# Substitutions in a nanobody against a Streptomyces thioredoxin domain-containing protein

The target was a thioredoxin domain-containing protein from Streptomyces.

Target sequence: MDPGAREKAPALAGEDLDGRAVSLAGFHGQVVVLNVWGSWCAPCRAEADDLERLSRQTRGEGVRFLGINTRDRDRAAAQSFVRAHEVSFPSLHDPDGELLLRFPPAALNPQAIPSTLVIDRRGRIAVSIGGAVTAGQLRPLLDRVVEEGEG

Starting nanobody sequence: QVQLQESGGGLVQAGGSLRLSCAASGNTSNIIVMGWYRQAPGKERELVASIIDRGPTNYADSVKGRFTISRDNAKNTVYLQMNSLKPEDTAVYYCAALGMGYYINFSTLNFKYQYWGQGTQVTVSS

All structures and binding changes described here were predicted computationally, and none was measured.

## p.Asn30Ser, p.Leu98Ile, p.Met100Leu and p.Tyr103Lys

With one substitution in CDR1 and three in CDR3, this mutant had weaker predicted binding than the starting design, which remained the baseline. Originally, binder Asn30 hydrogen-bonded to target Asp2, Met100 lay against target Val127 and Arg144, and Tyr103 against target Gly130. The mutant could not be placed reliably, so its contacts offered no explanation.

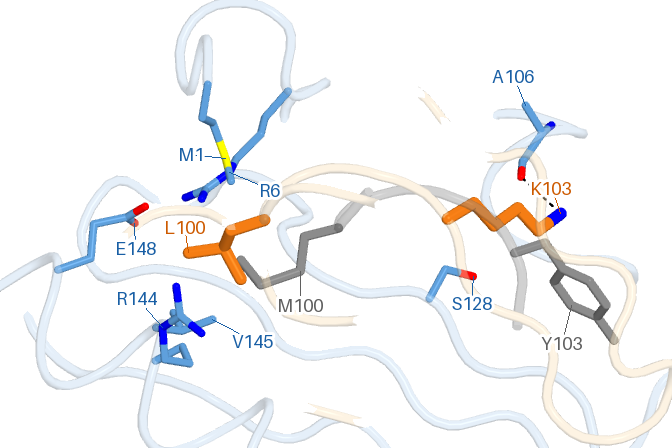
Substitutions p.Met100Leu and p.Tyr103Lys, with old side chains gray, new ones orange, and target residues including Met1, Ser128 and Arg144 blue. Only one of the repeated predictions is pictured each time, with dashes for its possible hydrogen bonds; the discussion ignores those that don't recur across predictions.

## p.Gly99Pro and p.Met100Leu

Predicted affinity rose sharply with this CDR3 pair, which was carried forward. Binder Leu100 kept the main-chain hydrogen bond to target Met1 but gave up methionine's packing against Val127 and Arg144. Binder Pro99 grazed Met1, and binder Tyr102 settled against it. Proline may have stiffened the loop in a suitable shape, although neither substitution was tested alone.

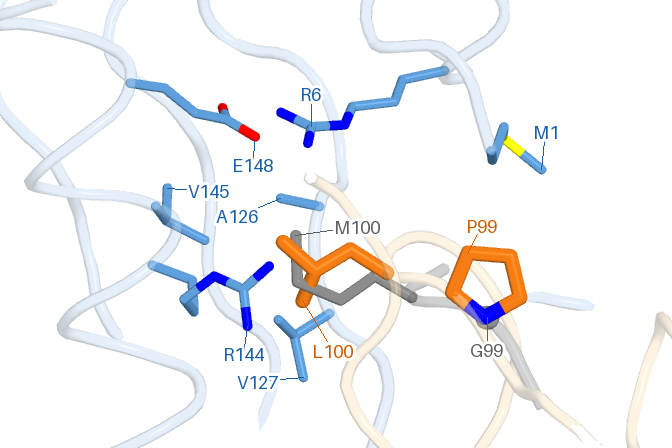
Substitutions p.Gly99Pro and p.Met100Leu near target Met1, Val127 and Arg144.

## p.Met34Asn

The modelled interaction got stronger with p.Met34Asn in CDR1, and this mutant became the baseline. Neither residue made lasting contact with the target, so the effect was probably indirect. Elsewhere, binder Phe106 gained a main-chain hydrogen bond to target Gly130.

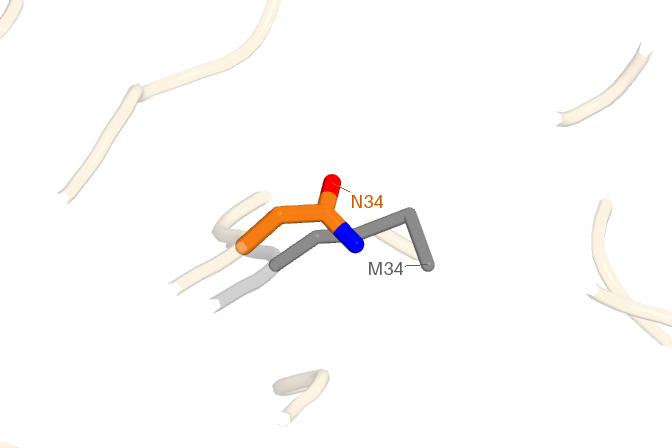
Substitution p.Met34Asn, with no target residue near enough to draw.

## p.Asn30Ser and p.Arg54Gly

Together, these CDR1 and CDR2 substitutions were computed to be highly unfavorable. Binder Ser30 lacked asparagine's hydrogen bond to the target Met1 backbone, and Gly54 could not replace arginine's salt bridge with target Glu147. Binder Phe106 also lost its bond to target Gly130.

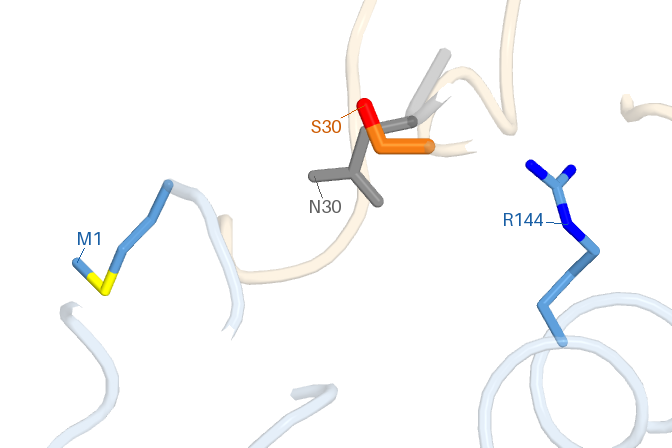
Substitution p.Asn30Ser beside target Met1 and Arg144.

## p.Ser29Pro, p.Asp53Asn, p.Pro56Ala and p.Ile104Asn

Predicted affinity fell for this mutant, which altered all three CDRs. Target Arg144 lost its hydrogen bond with the backbone of binder residue 29 and its salt bridge with binder Asp53; neutral Asn53 bonded to the target Pro140 backbone instead. Binder Ala56 made only light contact, while Asn104 abandoned isoleucine's main-chain pairing with target strand residues Ser128 and Gly130.

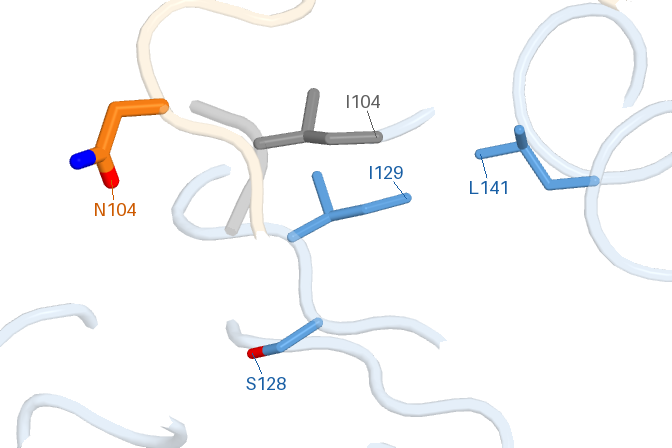
Substitution p.Ile104Asn with target Ser128, Ile129 and Leu141.

## p.Arg54Gly

On its own, p.Arg54Gly in CDR2 was predicted to diminish binding greatly. The salt bridge to target Glu147 disappeared again, as did the bond between binder Phe106 and target Gly130. Lost charge or added flexibility may have been responsible, and this substitution could have accounted for the earlier decline alongside p.Asn30Ser.

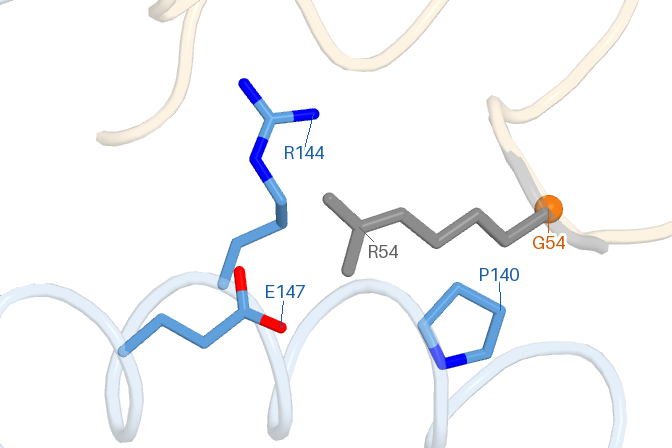
Substitution p.Arg54Gly near target Pro140, Arg144 and Glu147.

## p.Asn30Thr, p.Pro99Thr, p.Gly101Asn and p.Phe106Tyr

The modelled interaction got much weaker with these substitutions, mostly in CDR3. Binder Thr30 rested against target Met1, but Thr99 lost touch with it, and Asn101 lacked glycine's main-chain bond to target Ala126. Binder Phe106 had nestled among target Ile129, Val133, Gln137 and Leu141, whereas tyrosine only brushed Ile129. Its hydroxyl may have suited this largely nonpolar patch poorly.

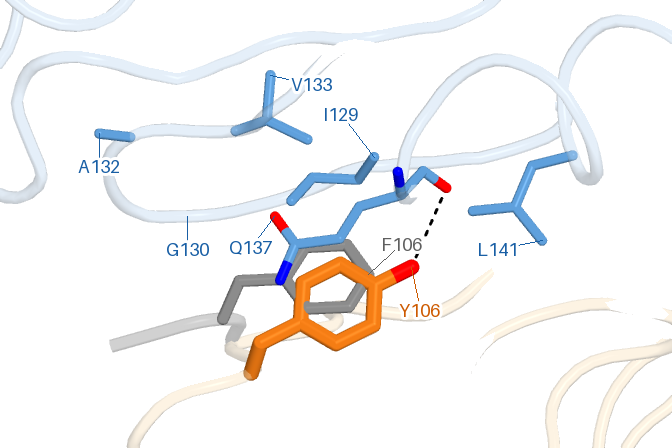
Substitution p.Phe106Tyr with target Ile129, Val133, Gln137 and Leu141.

## p.Ile31Lys and p.Phe106His

Predicted binding was far weaker when these two hydrophobic residues became polar. In the baseline, the backbone of binder Ile31 in CDR1 bonded to target Arg144, and Phe106 covered the patch around target Ile129. No dependable arrangement emerged for the mutant, so repulsion between lysine and Arg144, or poorer packing by histidine, remained conjecture.

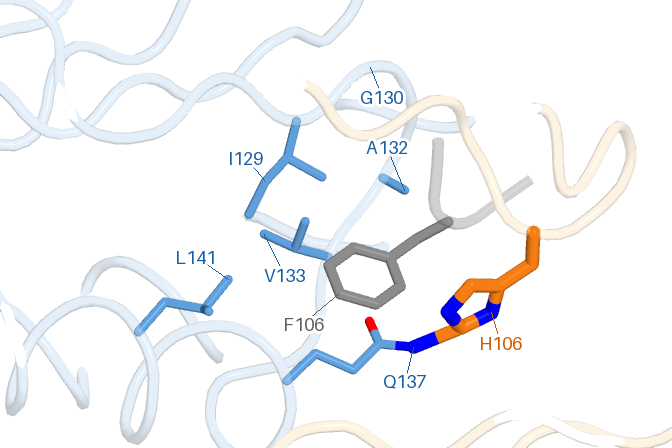
Substitution p.Phe106His near target Ile129, Val133 and Leu141.

## p.Leu100Met and p.Tyr103Ser

Restoring methionine and shortening residue 103 in CDR3 was computed to be unfavorable. Binder Met100 contacted target Arg6, Ala126, Val127 and Arg144 but lacked leucine's main-chain bond to Met1. Binder Ser103 only skimmed target Ser128 and Gly130, where the tyrosine ring had rested. Methionine's extra packing apparently did not offset the losses.

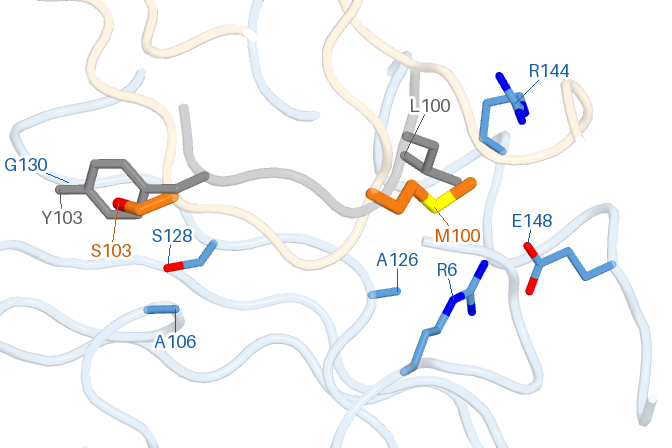
Substitutions p.Leu100Met and p.Tyr103Ser with target Arg6, Ser128, Gly130 and Arg144.

## p.Phe106Leu and p.Ser107Pro

Predicted affinity fell steeply with these adjacent CDR3 substitutions. Binder Leu106 preserved most of phenylalanine's contacts but no longer reached target Leu141, while Pro107 pressed against target Gly131, which serine had only grazed. These modest changes did not explain so large a decline, though proline may have strained the loop.

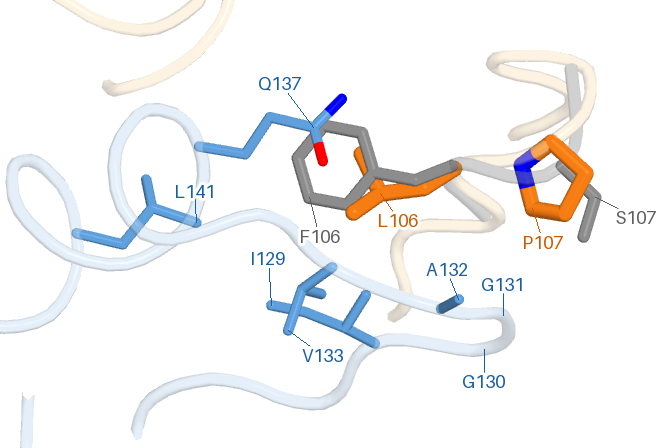
Substitutions p.Phe106Leu and p.Ser107Pro beside target Ile129, Gly131 and Leu141.

## p.Asn30Ser, p.Leu98Ile, p.Tyr103His and p.Phe106Met

This CDR1 and CDR3 combination was predicted to boost binding, and all four substitutions entered the baseline. Where tyrosine had only packed, binder His103 also hydrogen-bonded to the side chain and backbone of target Ser128. Flexible, nonpolar Met106 retained contact with target Ile129 and Gln137 and the bond to Gly130, while binder Ile52 took up packing against target Leu141. Binder Ser30 made only light contact and Ile98 none that persisted. Histidine's bonds plausibly helped, but their contribution was not isolated.

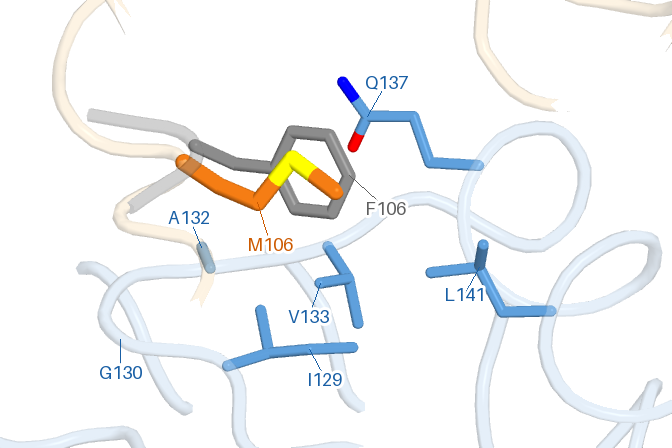
Substitution p.Phe106Met with target Ile129, Gly130 and Gln137.

## p.Ser30Tyr, p.Ile32Leu, p.Gly101Leu and p.His103Asn

Against the new baseline, this mutant's predicted binding was much weaker. In CDR1, Tyr30 reached target Asp2, but Leu32 lost isoleucine's hold on target Leu141 and Arg144. In CDR3, Leu101 forfeited the bond to target Ala126, while Asn103 bonded to the target backbone at Ala106 and Ser128. The nanobody changed position, perhaps because leucine did not fit where glycine had.

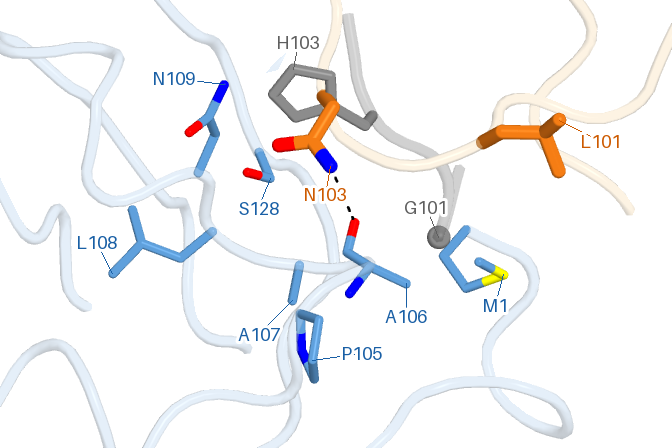
Substitutions p.Gly101Leu and p.His103Asn near target Met1, Ala106 and Ser128.

## p.Ser30Gln

Predicted affinity was essentially unchanged by p.Ser30Gln in CDR1, so the baseline kept serine. The longer glutamine lay against target Met1 and hydrogen-bonded to target Arg6 and Glu148. Such bonds may merely have repaid the cost of removing water from the polar groups.

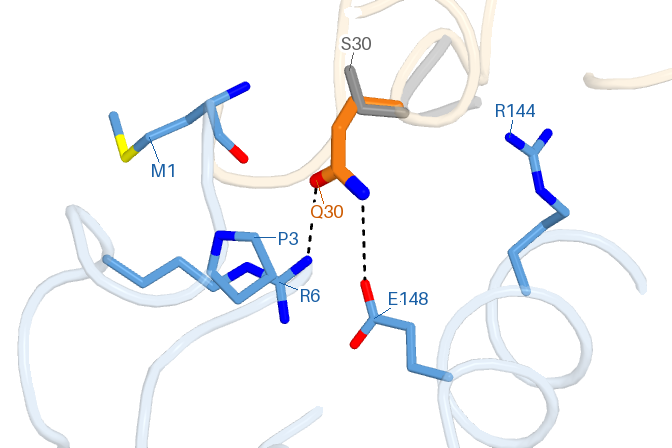
Substitution p.Ser30Gln with target Met1, Arg6 and Glu148.

## p.Thr28Tyr, p.Asp53Tyr, p.His103Gly and p.Ile104Leu

These substitutions across the three CDRs were computed to be strongly unfavorable. Binder Tyr53 traded the salt bridge with target Arg144 for a hydrogen bond to Glu147, and Gly103 lost histidine's bonds to target Ser128. Binder Tyr28 made no sustained contact, whereas Leu104 preserved the strand pairing, leaving positions 53 and 103 as the likelier causes.

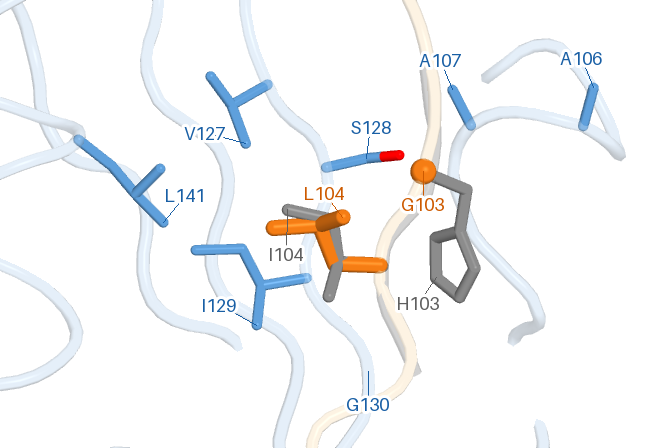
Substitutions p.His103Gly and p.Ile104Leu beside target Ser128, Gly130 and Leu141.

## p.Leu100Pro and p.His103Lys

The modelled interaction got far weaker with this CDR3 pair, and the mutant's placement was uncertain. Binder Leu100 had bonded through its backbone to target Met1, and His103 to target Ser128. Proline, which lacks an amide hydrogen, may have disrupted the former. However, the earlier Lys103 mutant had also resisted placement, casting suspicion on lysine.

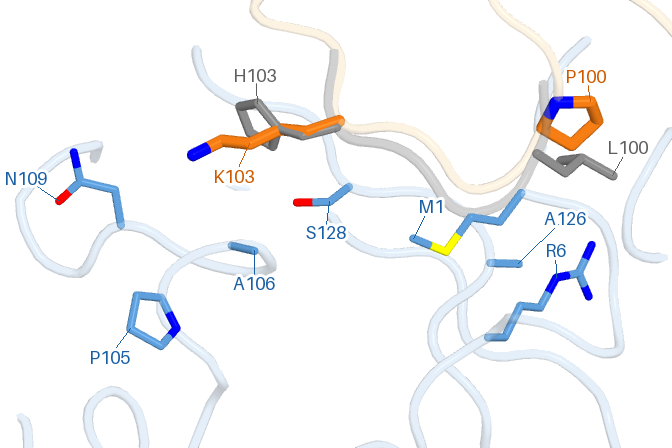
Substitutions p.Leu100Pro and p.His103Lys near target Met1, Ala126 and Ser128.

## p.Thr28Leu and p.Gly101Leu

Leucines at these CDR1 and CDR3 positions were predicted to diminish binding severely. Binder Leu28 lost threonine's faint contact with target Arg144, and Leu101 lay against target Gly4 and Arg6 instead of bonding to Ala126. The nanobody moved, and its Ser29 and Ile31 lost their bonds to target Arg144. Displacement in both Leu101 mutants suggested little room for a side chain there.

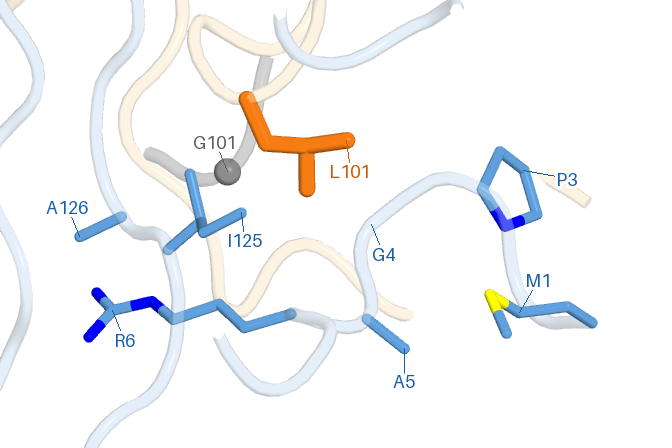
Substitution p.Gly101Leu with target Gly4, Arg6 and Ala126.

## The final design and what the predictions favored

The best design carried p.Asn30Ser, p.Met34Asn, p.Leu98Ile, p.Gly99Pro, p.Met100Leu, p.Tyr103His and p.Phe106Met. Its predicted binding was far stronger than that of the starting nanobody, and its interface was modelled with confidence.

Final sequence: QVQLQESGGGLVQAGGSLRLSCAASGNTSSIIVNGWYRQAPGKERELVASIIDRGPTNYADSVKGRFTISRDNAKNTVYLQMNSLKPEDTAVYYCAAIPLGYHINMSTLNFKYQYWGQGTQVTVSS

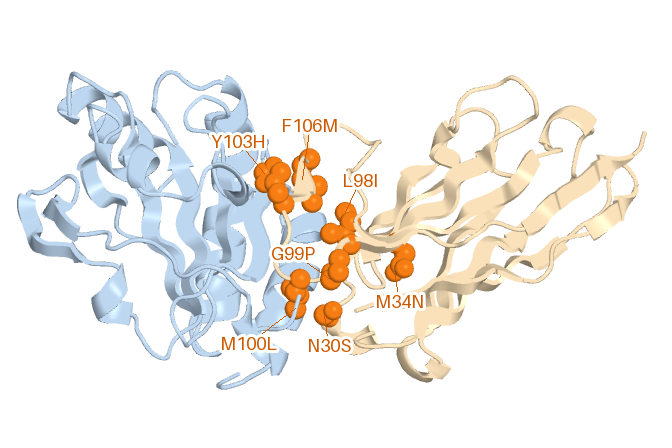
The final complex, with the target pale blue, the binder pale orange and substituted side chains as orange spheres.

The predictions favored a CDR3 whose backbone at positions 101, 104 and 106 paired with the target strand from Ala126 to Gly130. The preferred loop had Pro99 and Leu100 beside target Met1, a compact Gly101, a hydrogen-bonding ring at 103 facing target Ser128, and nonpolar side chains at 104 and 106, with methionine or phenylalanine at the latter.

Against the target helix bearing Arg144, they favored backbone bonds from binder residues 29 and 31, hydrophobic Ile32 and Ile52, and acidic Asp53. Binder Asn34 was preferred to methionine despite making no lasting contact, and Arg54 to glycine, although its salt bridge did not feature in the final interface.

The clearest substitution to avoid was p.Arg54Gly. Larger residues at binder position 101, lysine or very small residues at 103, polar rings at 106 and loss of the charge at 53 all accompanied weaker predicted binding, but each was tested only alongside other substitutions.